The target was the cell wall assembly regulator SMI1 from Bradyrhizobium.

Target sequence: MVVFERTKSPLSELDIKRVENRLGIRLPHDLREHYLRHNGGIPHPQFFPKDGDAYEVRKFLPMNIEGRIGMTFEDAYVSMVDQTPEDPEGYIPFANDPSGDMFLYSVRPESFGNIMFISHEDYKDPDRYIVFLAPTLEQFINSLTELPEGL

Starting minibinder sequence: MSEAFKELLELIEDLKEGLEKGTASIKDIRKFFFALYRAYKKGEITEEERLELEKRLFIIKVKFGNGKYPFRAEEYYADD

Computed backbone of the complex, before any changes:
Amino acid sequence: MVVFERTKSPLSELDIKRVENRLGIRLPHDLREHYLRHNGGIPHPQFFPKDGDAYEVRKFLPMNIEGRIGMTFEDAYVSMVDQTPEDPEGYIPFANDPSGDMFLYSVRPESFGNIMFISHEDYKDPDRYIVFLAPTLEQFINSLTELPEGL
Amino acid sequence: MSEAFKELLELIEDLKEGLEKGTASIKDIRKFFFALYRAYKKGEITEEERLELEKRLFIIKVKFGNGKYPFRAEEYYADD
């Protein structure tokens, strides 16, 4: 069982609606339901194992935070749109790793609901720039482990 | 400051020097984050010490990596 620590103020349906309206998006059902249960937070265990490697979730990005220093879900979405002018609405970032790279929820039709990871250091290698991790958010979260042996 | 913290800091400074000289690859940075996690889980460094070293690694990644990082390290690591 994955537990979330240091979650932020609980979100109401209205809170999420206001975020959606501000950003001009509609959250997919499973992502919306997740945020209704957990506004941000640090998952434990926190590593997604794949292909002999591991992707560390530093934290889920919180919504609707006032008087903050930290990056929010909203900040990350705006930044993603600014950084991807040719495909600004294909992905929703929802978590980061310790190095500042992002976990993405795909809203592209061909990969809807898939969980991806973006690694800016590999932008010249299209097989590694956006990496598929899991077919659903539930499977992504339920697959989190401690750091695998050998890494 | 713990002995493990000092050792990890030295390894991070060695990485930074290697990146400056072109003898290290930014792709090596992931191994350092893993090492910090293992040290923390073993109780060799505190959560605060781990966060400090992670911020140093993040700053190195911003300086020597190819990615764009529109937020300051404090904003990535804040616990609001």

All structures and outcomes here were predicted by computation, and none was measured experimentally.

## Step 1: positions 34 and 51

With p.Phe34Val + p.Leu51Thr, predicted binding came out weaker than for the starting design, which remained the current lead. In helix 2, binder Phe34 had nestled against target Phe47, Ala54, Leu147 and Leu151, whereas the smaller valine reached only Leu147. Binder Leu51 had merely grazed the target, so lost packing at 34 was the likelier cause.

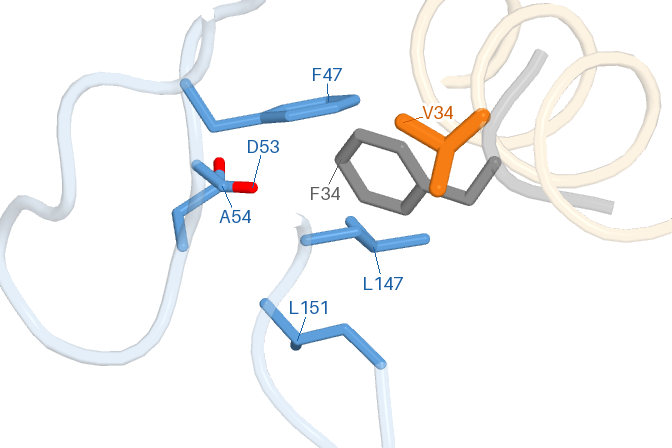
The p.Phe34Val site, old side chain gray and new orange, with target Phe47, Ala54, Leu147 and Leu151 in blue. Throughout, dashed lines are the polar contacts of just the one model drawn; the text goes by what most predictions agree on, which may be fewer bonds.

## Step 2: positions 38 and 79

Applying p.Arg38Tyr + p.Asp79Asn yielded a far looser predicted binder. Binder Tyr38 still lay against target Leu147, but its hydrogen bond moved from the backbone of Leu151 to that of Pro148. In the binder's tail, neutral Asn79 lost the salt bridges to target Arg6 and Lys8. Either mutation could have been responsible.

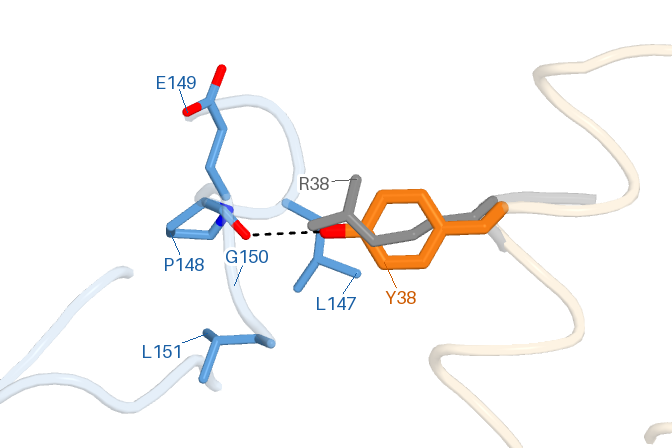
The p.Arg38Tyr site with target Leu147, Pro148 and Leu151.

## Step 3: position 34

In the model, p.Phe34His rendered the binder about as sticky as the current lead, and was not kept. Histidine lost target Phe47 but stayed against Ala54, Leu147 and Leu151, adding a hydrogen bond to the Ala54 backbone. Its flat ring apparently substituted adequately for phenylalanine.

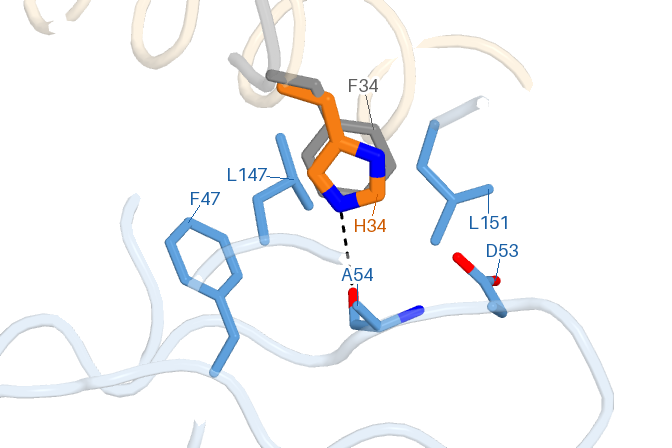
The p.Phe34His site with target Phe47, Ala54, Leu147 and Leu151.

## Step 4: position 47

The mutation p.Glu47Pro left predicted binding about equal, and was not adopted. Neither residue at this helix 3 position made lasting contact with the target, which probably explained the tolerance.

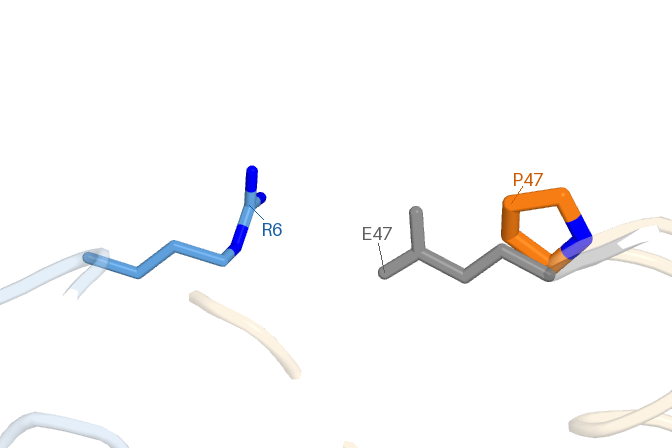
The p.Glu47Pro site with target Arg6.

## Step 5: position 51

With p.Leu51Ile, computed binding came out about level with the current lead, which stayed in place. Both of these similarly hydrophobic side chains only brushed target Arg58 from helix 3.

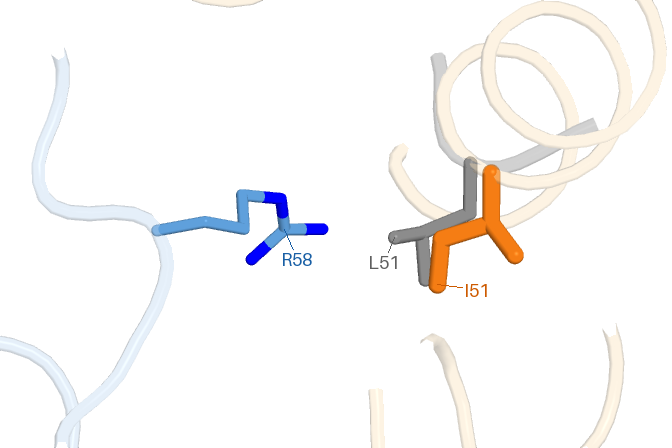
The p.Leu51Ile site with target Arg58.

## Step 6: position 75

Applying p.Glu75Lys yielded a tighter predicted binder, which became the current lead. In helix 4, glutamate had rested against target Ile69 and shared a backbone hydrogen bond with Met71. Lysine kept that bond, hydrogen-bonded to the target's Ile69 backbone, packed against Gly70 and formed a salt bridge with Asp75. A positive charge plausibly suited this acidic neighbor better.

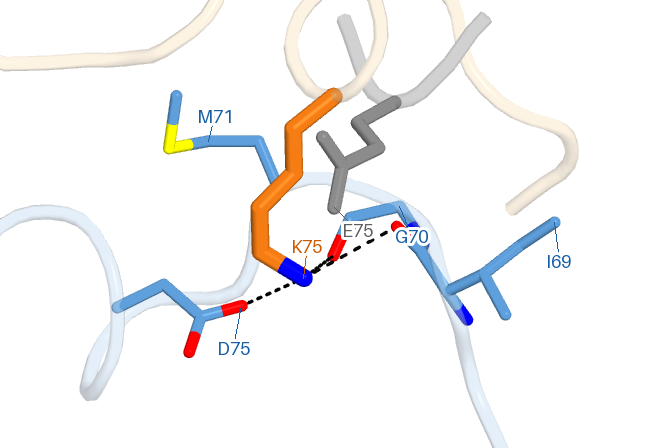
The p.Glu75Lys site with target Ile69, Gly70, Met71 and Asp75.

## Step 7: positions 71 and 75

In the model, p.Phe71His + p.Lys75Val rendered the binder less sticky than the current lead. Binder Val75 kept the backbone bond to target Met71 but could not form the salt bridge with Asp75. In the binder's loop, His71 gave up packing against target Gly100 and Met102 for a hydrogen bond to Ser79. Both losses may have contributed.

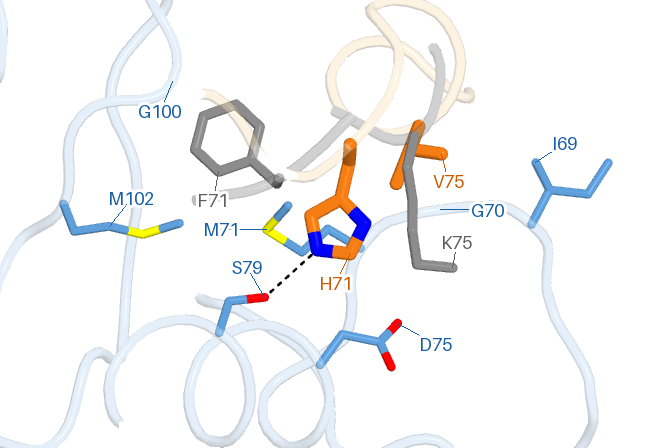
The p.Phe71His + p.Lys75Val sites with target Met71, Asp75, Ser79, Gly100 and Met102.

## Step 8: positions 50 and 70

The pair p.Arg50Glu + p.Pro70Asn left a far weaker predicted binder, docked differently. In helix 3, binder Arg50 had engaged target Gln46 and Glu56, while glutamate paired with Arg58 instead. Binder Pro70 had sat against target Ser79 and His120, while asparagine only skimmed Gln83. Repulsion from target Glu56 and a floppier loop were both possible causes.

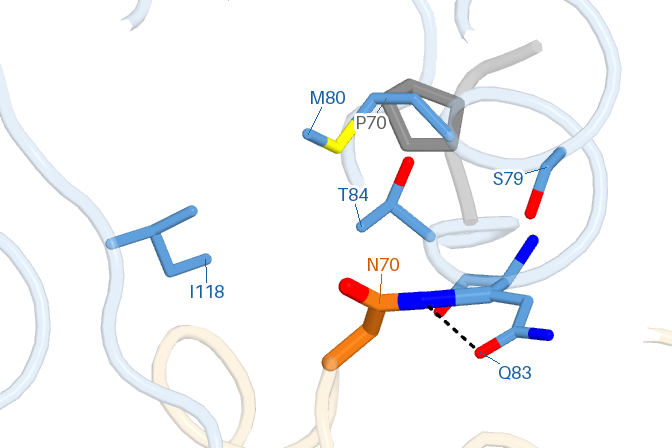
The p.Pro70Asn site with target Ser79 and Gln83, the old binder overlaid on the new pose.

## Step 9: positions 76 and 79

With p.Tyr76Arg + p.Asp79Trp, predicted binding came out weaker than for the current lead. Binder Tyr76 had hydrogen-bonded to target Asn96 and the backbones of Asp97, Gly100 and Asp101. Arginine kept only the Gly100 bond and added one to His120. Binder Asp79 was by now scarcely in contact, and tryptophan gained packing against target Ile42, Arg58 and Lys59, seemingly too little to offset the lost network.

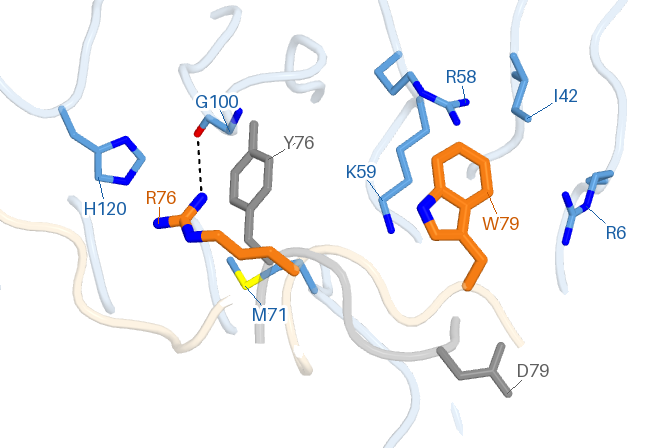
The p.Tyr76Arg + p.Asp79Trp sites with target Ile42, Arg58, Lys59, Gly100 and His120.

## Step 10: position 30

Applying p.Arg30Glu yielded a far looser predicted binder, which could not be placed reliably on the target. In helix 2, binder Arg30 had formed a salt bridge with target Asp53, so reversing the charge probably turned attraction into repulsion.

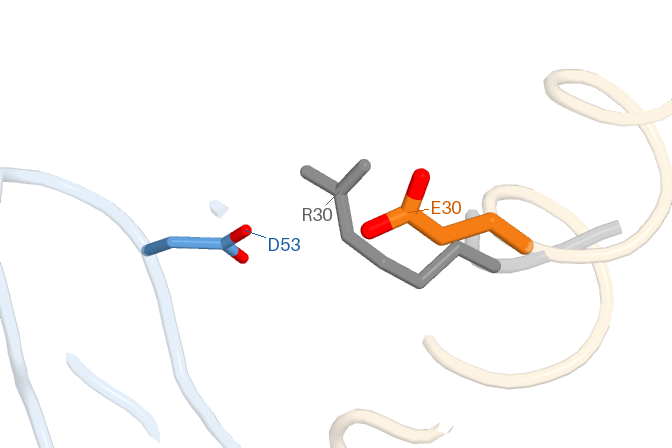
The p.Arg30Glu site with target Asp53, the variant overlaid on the earlier pose.

## Step 11: position 34

In the model, p.Phe34Glu rendered the binder far less sticky. Packing against target Phe47, Leu147 and Leu151 vanished at this position, and the binder shifted. Burying a carboxylate in that hydrophobic patch was presumably too costly.

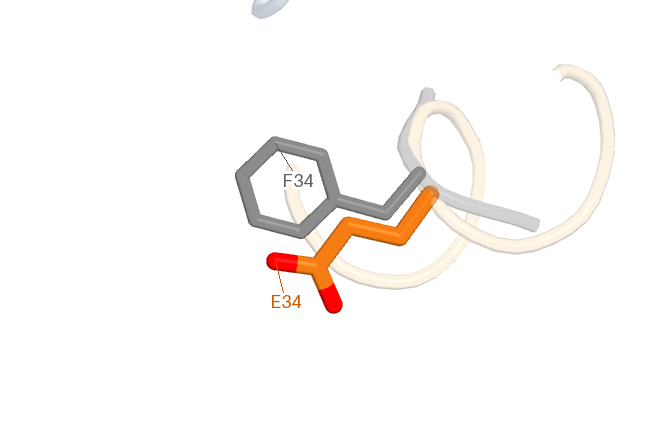
The p.Phe34Glu site, the old binder overlaid on the new pose.

## Step 12: positions 30 and 68

The pair p.Arg30Lys + p.Lys68Arg left a stronger predicted binder, which became the current lead. Binder Lys30 kept the salt bridge to target Asp53 and restored a hydrogen bond to the Ala54 backbone, lost in step 6. In the loop, binder Arg68 paired with target Glu86 and leaned on Tyr123, just as lysine had. Both mutations preserved charge, and neither could be credited alone.

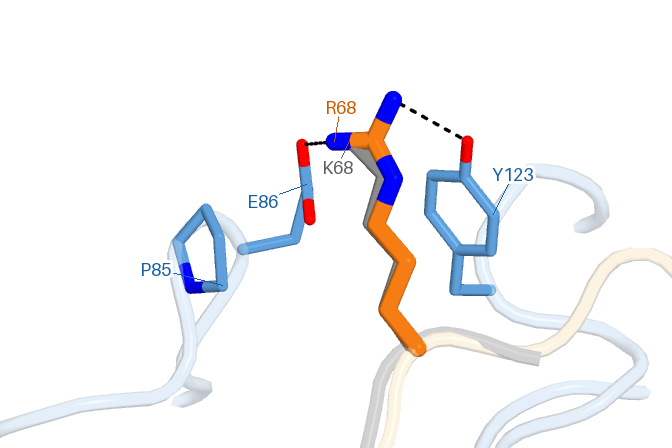
The p.Lys68Arg site with target Pro85, Glu86 and Tyr123.

## Step 13: position 33

With p.Phe33Leu, computed binding came out about equal to the current lead, which was retained. Both side chains reached from helix 2 to cover target Pro98 and Ser99, suggesting that this contact did not require an aromatic ring.

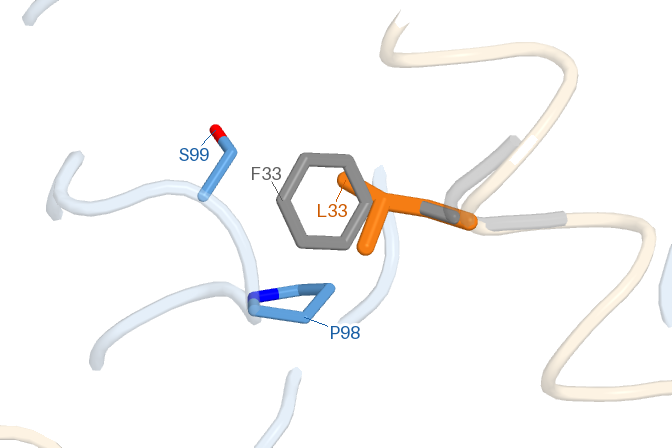
The p.Phe33Leu site with target Pro98 and Ser99.

## Step 14: position 34

Applying p.Phe34Lys yielded a far looser predicted binder, in an altered pose. Lysine found no stable partner, whereas phenylalanine had contacted target Phe47, Ala54, Leu147 and Leu151. Together with step 11, this suggested that the patch disfavored charge of either sign.

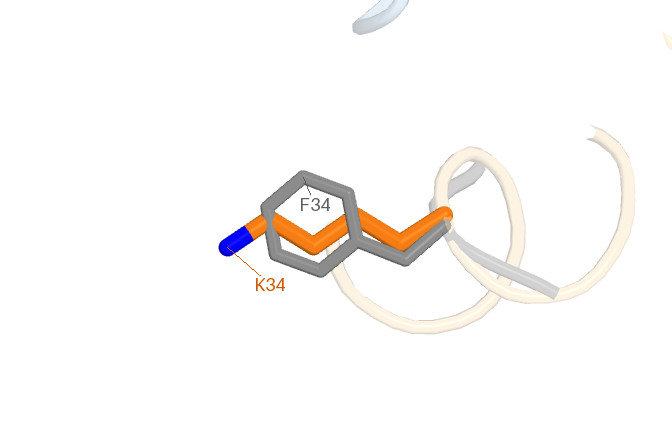
The p.Phe34Lys site, the old binder overlaid on the new pose.

## Step 15: positions 38 and 70

In the model, p.Arg38Phe + p.Pro70Leu rendered the binder far less sticky, with no dependable docking arrangement. Phenylalanine could not supply the hydrogen bond from binder Arg38 to the target's Leu151 backbone. Leucine may have disturbed the loop where binder Pro70 had fitted against target Ser79, Gln83 and His120. Their effects could not be separated.

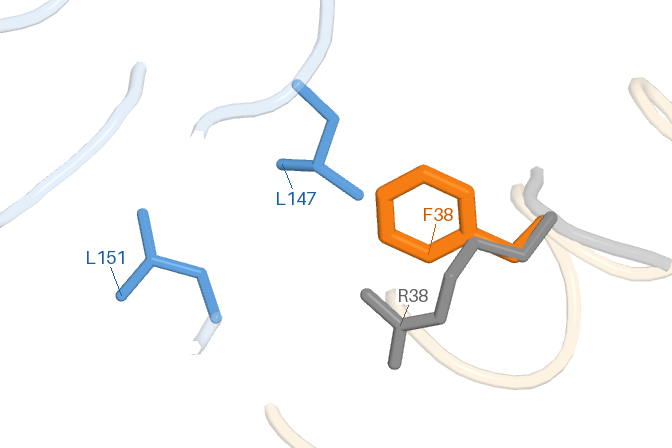
The p.Arg38Phe site with target Leu147 and Leu151, the variant overlaid on the earlier pose.

## Step 16: position 47

The mutation p.Glu47Leu left a weaker predicted binder. In the current lead, binder Glu47 formed a salt bridge with target Arg6, which leucine hardly reached. That bridge had been absent in step 4, perhaps explaining why proline was tolerated then.

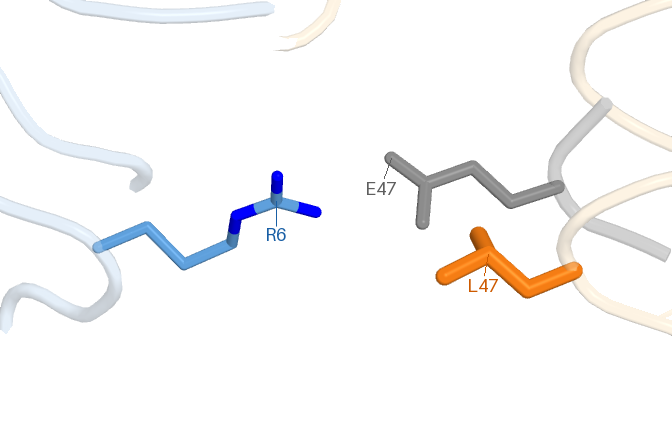
The p.Glu47Leu site with target Arg6.

## The final design and the target's preferences

The best design carried p.Arg30Lys + p.Lys68Arg + p.Glu75Lys and was predicted to bind far better than the start.

Final sequence: MSEAFKELLELIEDLKEGLEKGTASIKDIKKFFFALYRAYKKGEITEEERLELEKRLFIIKVKFGNGRYPFRAEKYYADD

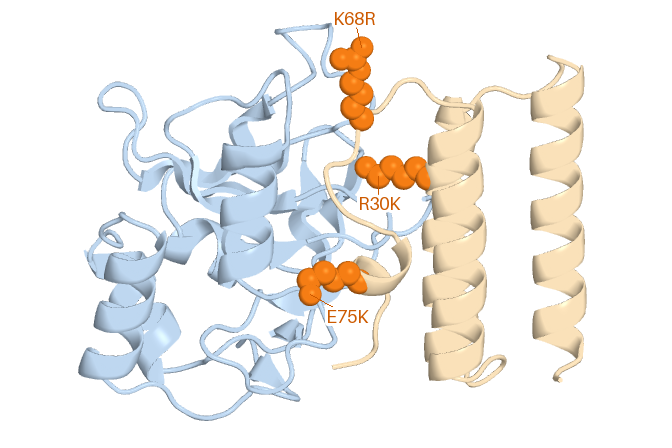
The final complex, target pale blue and binder pale orange, with side chains that differ from the start as orange spheres.

The predictions favored positive side chains at binder positions 30, 68 and 75, facing target Asp53, Glu86 and Asp75 respectively, and glutamate at 47 once it reached target Arg6. At binder position 34 they favored a ring, phenylalanine or histidine, against the target's hydrophobic patch, while leucine sufficed at 33. They also favored keeping binder Arg38, Arg50, Pro70, Phe71 and Tyr76 for their polar bonds and packing, although these were changed only in paired mutations. The changes to avoid, by these predictions, were an acid at 30, either charge at 34, and probably a small side chain at 34.